Substitutions in a minibinder against a Methylococcaceae methyltransferase-domain protein

The target was a Methylococcaceae protein containing the DNA-binding domain of a methylated-DNA-[protein]-cysteine S-methyltransferase, and its sequence may represent just one domain: MTFSVEWVDTAEGLQDSQIINLPFADMKIDRRGDVIVSADWVLSADPVTKQQTDATMTSDWLACWQQADKTTSLKLLKQGTSYQFKVWQELLKIPFGYTMTYKALALQIGSGARAIGNACKKNPYPLIIPCHRIVAAHGLGGYSGETQGDLVAIKRKLLAAEAMFKYVS

The starting design was a helical minibinder of 66 residues: MTREERKKILREILEEIKKTGDYEKVFKKYKVPLKNQVFIKEAYKRIEQIGEKLESAVNFLAWLFD

Co-folded model of the target and the binder:
């Protein structure tokens, strides 16, 4: 598995933004000091992104895909409602290369599939909190509040890439 | 670059890795970006370890990098 998350209550220090390069999409990471305060997929329609690529962070994150034993520790700013946080904590338990349905997770935590979907839409740390690993019974479902388009394409490629690494590692 | 041009280059890369056994030399020759190298290595491992067909790996990588 890839990320070890430490939740912190405050984020202080210099604000910084970095780009992580993946072959199918870039991700913008916003920090205050050593705490990540947001992550966002960079869509092809984002014409004003001029952030520097962080080659070291990119290399570290890619290494987590290659090495089943490797864990990258990240500090994330705790945010959202108590319900949202409960859902995001359950998402973190879904192993690399595996999926669950919205219905299955809802049953597991005594909730409803629509409420799970709404909490996933509000995920401030896509990829790190693996909301892409939640799917509908008859297809991918949505991703980050979309049911079609670029974000769903990223979800499809993420799942395919994770399946590839799971079979070999 | 077109999907077909990407497939041709990926096929050459994977075939040369098979011939030489040297990822670093091949990636340098073809100027493969770091972000793509990790996925090409894994696709080649699938060919070697579980018998994935070369053309399946080429098609998957071309789609993934598109």
């Amino acid at each position: 598995m890839t990320f070890s998350v430490e939740w912190v209550d405050t984020a202080e220090g210099l604000q910084d933004s970095q780009i992580i390069n993946l072959p199918f999409a870039d991700m913008k990471i916003d920090r205050r000091g050593d705490v990540i305060v947001s992550a966002d997929w960079v869509l092809s329609a984002d014409p004003v992104t001029k952030q520097q690529t962080d080659a070291t962070m990119t290399s570290d994150w890619l290494a987590c895909w290659q090495q089943a034993d490797k864990t990258t520790s990240l500090k994330l700013l705790k945010q959202g409602t108590s319900y949202q946080f409960k859902v995001w904590q359950e998402l973190l338990k879904i192993p690399f290369g595996y999926t669950m349905t919205y219905k299955a997770l809802a049953l597991q935590i005594g909730s409803g599939a629509r409420a799970i979907g709404n909490a996933c839409k509000k995920n401030p740390y896509p990829l790190i909190i693996p909301c892409h690993r939640i799917v509908a019974a008859h297809g991918l479902g949505g991703y980050s509040g979309e049911t079609q388009g670029d974000l769903v394409a990223i979800k499809r490629k993420l799942l395919a890439a994770e399946a590839m690494f799971k079979y070999v590692s | 670059m077109t999907r077909e041009e990407r497939k041709k280059i990926l096929r050459e890369i994977l075939e040369e890795i098979k011939k030489t056994g040297d990822y670093e030399k091949v990636f340098k020759k073809y100027k493969v970006p770091l972000k793509n190298q990790v996925f090409i290595k894994e696709a080649y491992k699938r060919i070697e370890q579980i018998g994935e067909k070369l053309e399946s790996a080429v098609n998957f990588l071309a789609w993934l990098f598109d």

The site joined three stretches of the target: N21 to F24, running from a strand into a loop; a helical patch around L62, W65 and Q66; and the helix from R156 to F165, with the tail beyond it. The binder faced this largely nonpolar surface with its third and fourth helices. All structures and outcomes described here are model predictions and have not been verified by experiment.

Each variant was built on, and compared with, the best design up to that point, called the reference. Substitutions always refer to the binder.

F65W was predicted to make binding weaker. In the reference, binder F65 sat at the end of the fourth helix and rested against target P23. With tryptophan there, the model could not place the binder with confidence. Aromatic rings generally pair well with proline, so the larger indole may simply have fitted this spot less well. The starting design remained the reference.

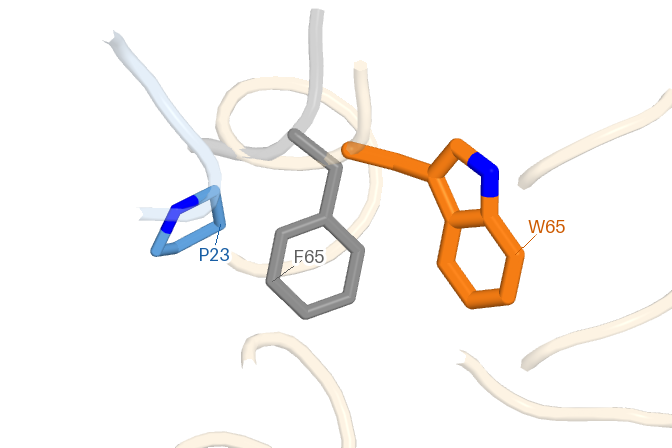
F65W near target P23, with the variant overlaid on the earlier design's pose and, as in all close-ups, the old side chain gray, the new one orange and target residues blue. Throughout, dashed lines are the polar contacts of just the one model drawn; the discussion ignores those that don't recur across predictions.

For N36Y, the predicted binding verdict was favorable. Binder N36, in the third helix, had only grazed target P23, whereas the tyrosine packed against it. Nearby, binder L34 gained contact with target S59 and L62. A flat aromatic face offers a proline ring more surface than a small amide does, which probably explains the gain. N36Y was carried forward.

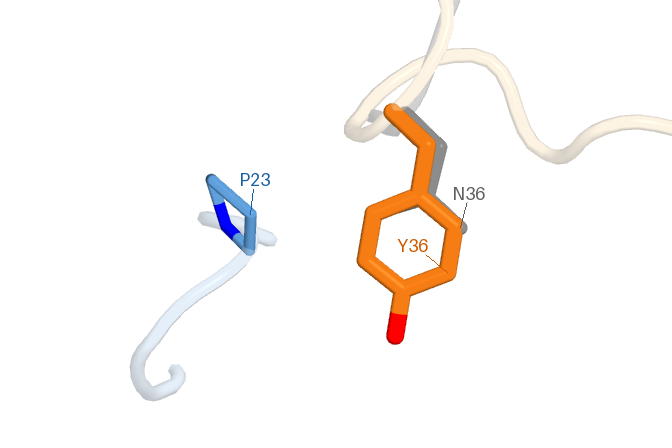
N36Y beside target P23.

Under V38Y+A43Y+F60M+W63Q, predicted affinity for the target went down sharply. In the binder's third helix, V38 had lain against target L62, Q66 and F165, and A43 had just reached M164. In its fourth, F60 had covered target A160 and M164, and W63 had covered R156, K157 and A160. The variant had no reliable bound position. It added bulk to one helix while stripping aromatic rings from the other, and either could have spoiled the fit. None of these substitutions was kept.

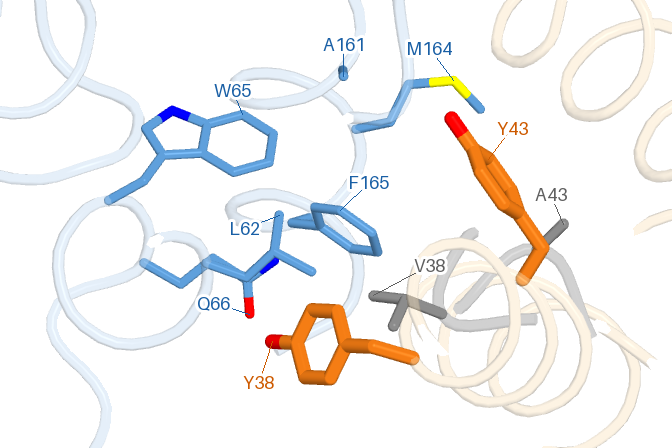
V38Y and A43Y with target L62, W65, Q66, A161, M164 and F165.

L34I+K35I+Y36V+L64P was a predicted loss for binding. Binder L34 had touched target S59 and L62, K35 had run along N21, L22 and P23, Y36 had met P23, and L64 had sat against F24 and K157. How the variant would dock was uncertain. It put three β-branched residues in a row in the third helix and a proline in the fourth, all less suited to a helix than most side chains, and it removed the new tyrosine. The individual effects could not be separated, and the reference stood.

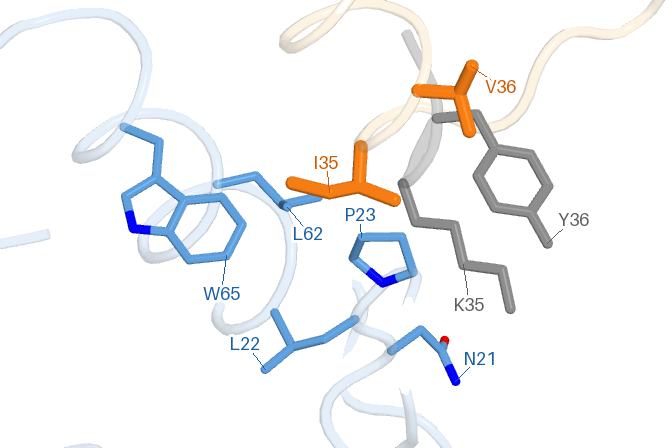
K35I and Y36V superimposed on the earlier design's pose, with target N21, L22, P23, L62 and W65.

The binder was next changed by V38I+E42D+R46E+L64F, and the predicted result was impaired binding. Binder E42 had packed against target M164, F165 and V168, and R46 against M164 and V168. The variant shortened both, reversed the charge at 46, and enlarged the nonpolar residues at 38 and 64. No convincing complex emerged, so the contacts could not show which change mattered. The set was discarded.

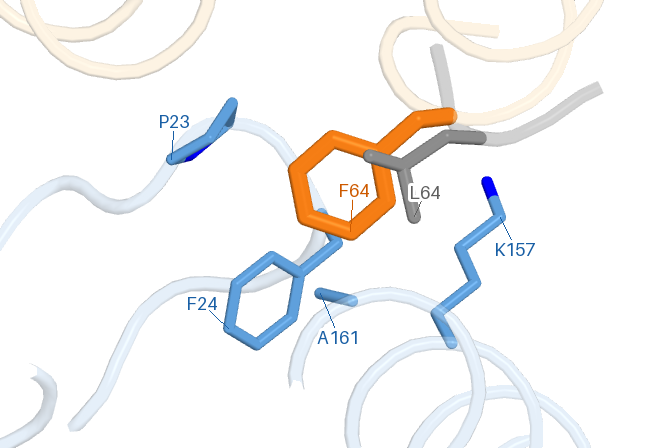
L64F with target P23, F24, K157 and A161.

Y44F made binding essentially no different in the prediction. Although it lay in the third helix, binder position 44 held no consistent contact with the target as either residue. Removing a hydroxyl that the target did not use would be expected to matter little. Tyrosine was retained.

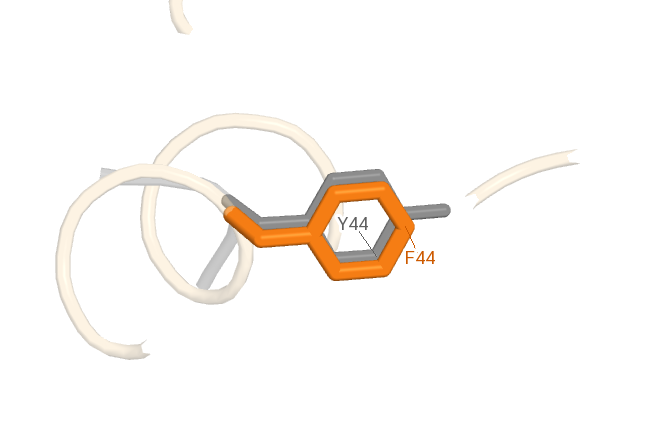
Y44F, with no target residue near enough to be drawn.

With L64K, the computed verdict on binding was strongly unfavorable. Binder L64 had packed against the ring of target F24 and against K157, whose side chain is hydrocarbon for most of its length. The lysine variant yielded no trustworthy placement. A positive charge was probably costly in this nonpolar spot, especially next to another lysine. Leucine stayed.

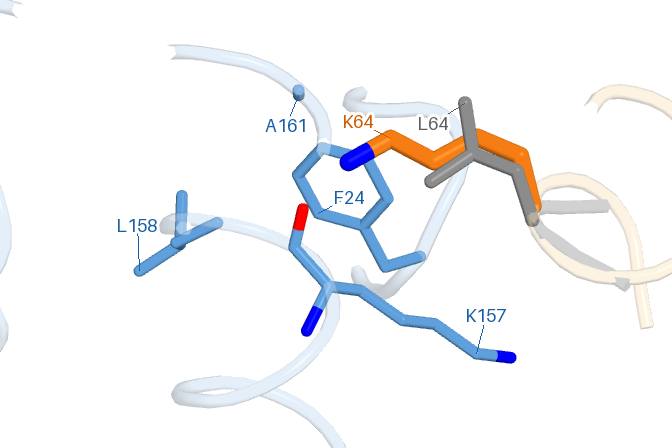
L64K modelled onto the earlier design's pose, with target F24, K157, L158 and A161.

Under L64G, expected affinity fell steeply. Glycine left no side chain to meet target F24 and K157, and the model again failed to settle on a complex. Since no charge was introduced, the result suggested that the leucine's nonpolar bulk was itself valuable, although glycine may also have loosened the helix. The reference was unchanged.

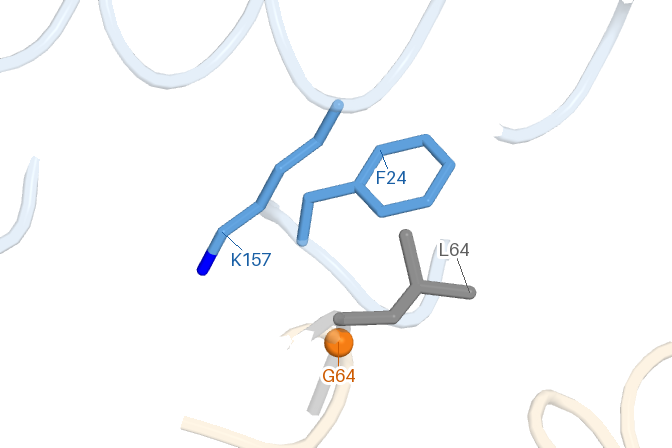
L64G set on the earlier design's pose, with target F24 and K157.

V38S+E42D+A43R+R46N was a large predicted loss for binding. All four positions lay in the binder's third helix. Serine replaced the valine that had met target L62, Q66 and F165, and arginine replaced the small alanine beside M164. The side chains at 42 and 46, which had reached M164 and V168, both became shorter. The variant could not be positioned reliably. Loss of nonpolar cover was a plausible cause, but no single substitution could be blamed, and none was kept.

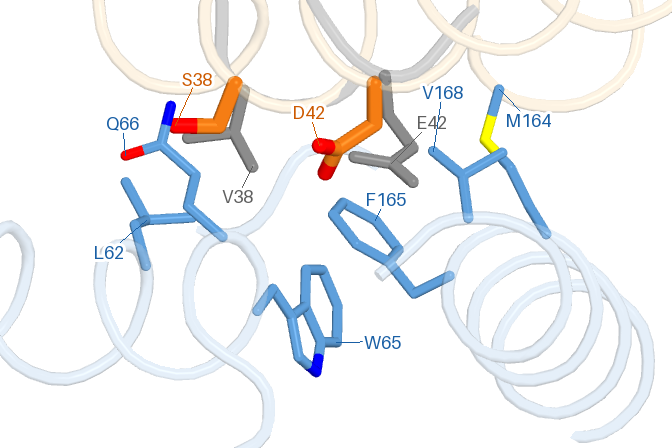
E42D and V38S overlaid on the earlier design's pose, with target L62, W65, Q66, M164, F165 and V168.

The binder was then changed by E42Q, and what followed was a large enhancement of predicted binding. Binder E42 had only packed against target M164, F165 and V168. Glutamine kept the packing on M164 and F165 and formed hydrogen bonds to the backbone of M164 and V168, while binder Q49 also came to rest on V168. The two side chains are nearly the same shape, but an amide can donate hydrogen bonds to backbone carbonyls and a charged carboxylate cannot. That difference probably mattered here, where the target's helix ends and leaves carbonyls available. E42Q joined N36Y in the reference.

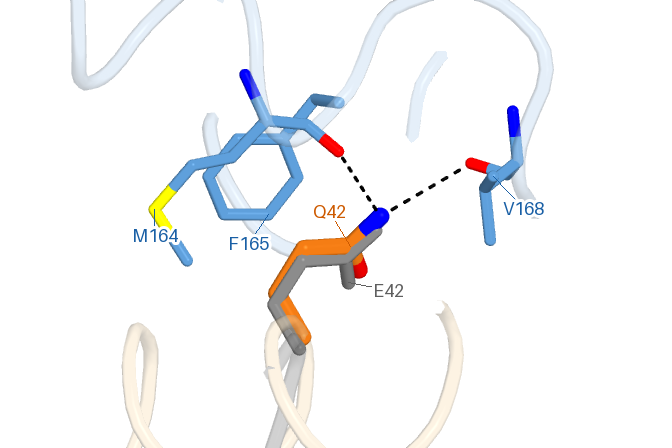
E42Q with target M164, F165 and V168.

W63Q was predicted to make binding much weaker. Binder W63 had spread across target R156, K157 and A160, with its own backbone hydrogen-bonded to K157. Glutamine lost that bond and scarcely reached K157, and a contact gained between binder F39 and target F24 did not compensate. The broad indole seemed to be needed to cover the small alanine and the hydrocarbon stems of the basic residues. This substitution could thus have contributed to the earlier combined loss that included it. Tryptophan was retained.

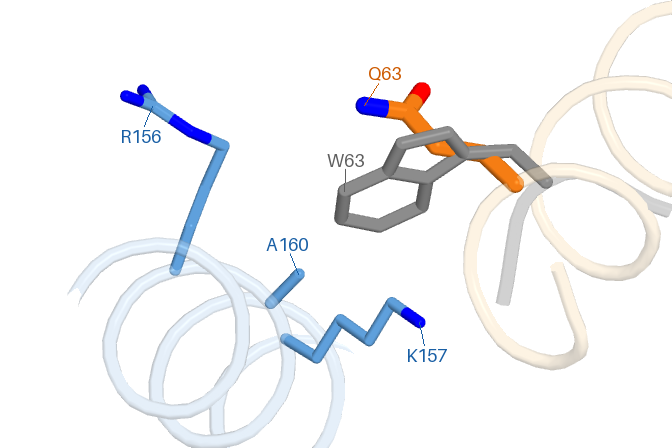
W63Q with target R156, K157 and A160.

For Y23A+Y30F+L34F+D66E, the modelled binding verdict was favorable. Binder positions 23 and 30, in the second helix, had no lasting target contact before or after. Binder F34 packed against target S59 and L62 as the leucine had, and the terminal E66 kept the hydrogen bond that the backbone of D66 had been making to target K157. Binder F39 gained contact with target L62. Fuller packing around L62 was one possibility, but the contacts changed too little to explain the gain or to credit one substitution. All four were carried forward.

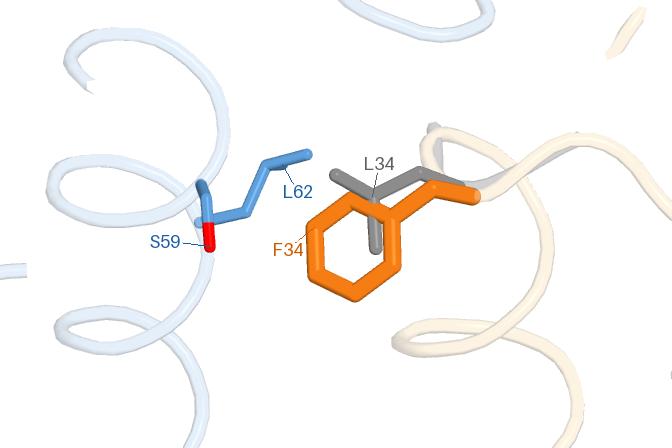
L34F with target S59 and L62.

Under W63D, computed affinity went down markedly. The aspartate only brushed target K157, losing the tryptophan's packing on R156, K157 and A160. The backbone hydrogen bonds to K157 from binder positions 63 and 66 both disappeared. An acid might seem a natural partner for arginine and lysine, but this patch apparently rewarded broad surface coverage more than opposite charge. The variant was set aside.

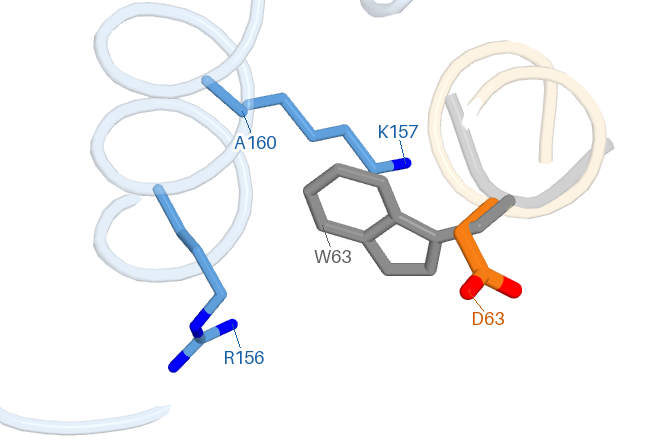
W63D with target R156, K157 and A160.

L64D was a major loss for predicted binding. Where binder L64 had lain against target F24 and K157, aspartate offered a short, charged side chain, and no dependable complex was found. A possible salt bridge to K157 did not rescue it. Together with the lysine and glycine variants, this pointed to a need for nonpolar packing that neither charge could replace. Leucine again stayed.

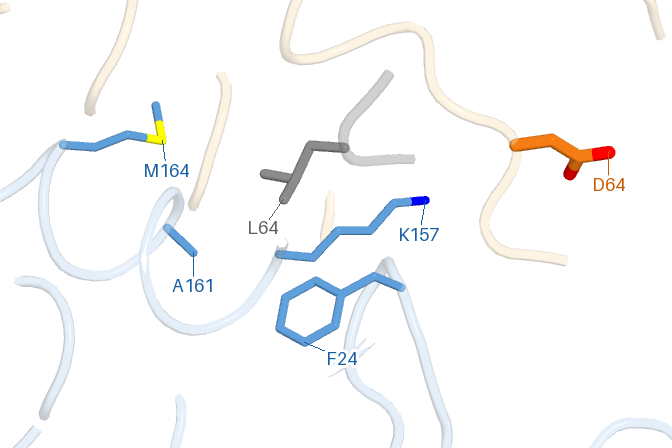
L64D superimposed on the earlier design's pose, with target F24, K157, A161 and M164.

The binder was changed by W63Y, and the predicted consequence was impaired binding. Tyrosine preserved the packing on target R156 and K157 and the backbone hydrogen bond to K157, but no longer reached A160. The setback was milder than with glutamine or aspartate, consistent with a smaller aromatic ring doing part of the indole's job. The reference kept W63.

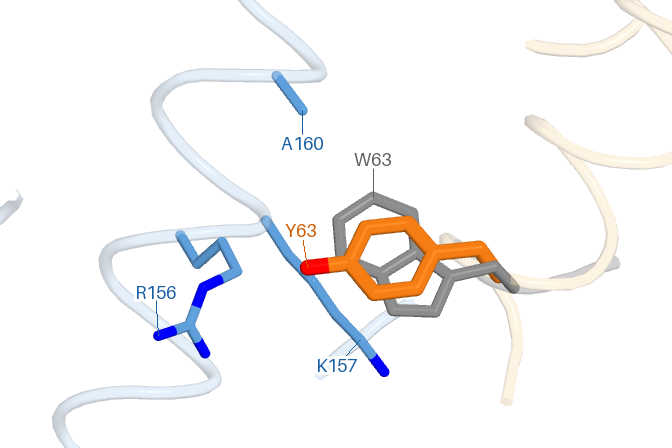
W63Y with target R156, K157 and A160.

F39K was predicted to make binding far weaker. From the third helix, binder F39 had contacted target P23, L62, W65, A161 and F165, bridging all three stretches of the site. With lysine, the binder's placement became uncertain. The substitution probably both removed a central piece of packing and pushed a charge into a hydrophobic pocket. It was not kept.

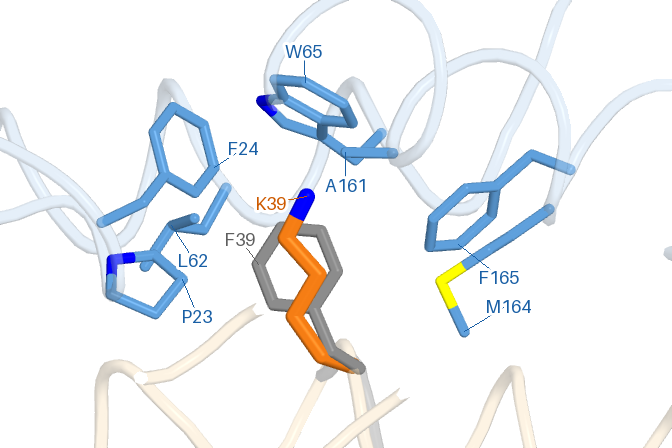
F39K placed on the earlier design's pose, with target P23, F24, L62, W65, A161, M164 and F165.

The best design overall carried Y23A+Y30F+L34F+N36Y+E42Q+D66E. It was predicted to bind far better than the starting design, and its interface was modelled with confidence. Its sequence was: MTREERKKILREILEEIKKTGDAEKVFKKFKVPFKYQVFIKQAYKRIEQIGEKLESAVNFLAWLFE

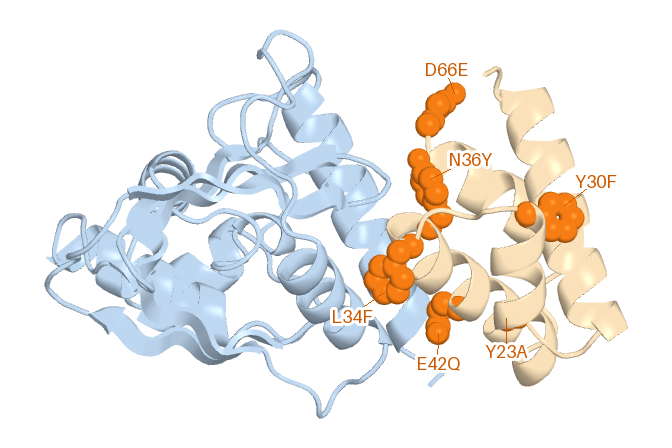
The whole final complex, with the target pale blue, the binder pale orange and the side chains that differ from the start as orange spheres.

The predictions favored a nonpolar core with a well-placed hydrogen-bond donor at its edge. In the binder, that core was phenylalanine at 39 in the pocket around target P23, L62, W65, A161 and F165, tryptophan at 63 across target R156, K157 and A160, and leucine at 64 against target F24 and K157. The donor was glutamine at 42, facing the backbone of target M164 and V168. Beside target P23, tyrosine was preferred to asparagine at binder position 36, and phenylalanine to tryptophan at 65.

Binder F34, K35, V38, R46 and F60 supplied further packing, though none was varied alone. Binder K45, Q49 and I50 met the target's tail at V168 and S169, and the backbone of E66 bonded to target K157. The predictions argued against lysine at 39, either charge or glycine at 64, anything smaller than tryptophan among the residues tried at 63, and an acid at 42. Even around the target's basic R156 and K157, they favored covering the nonpolar surface over pairing with the charges.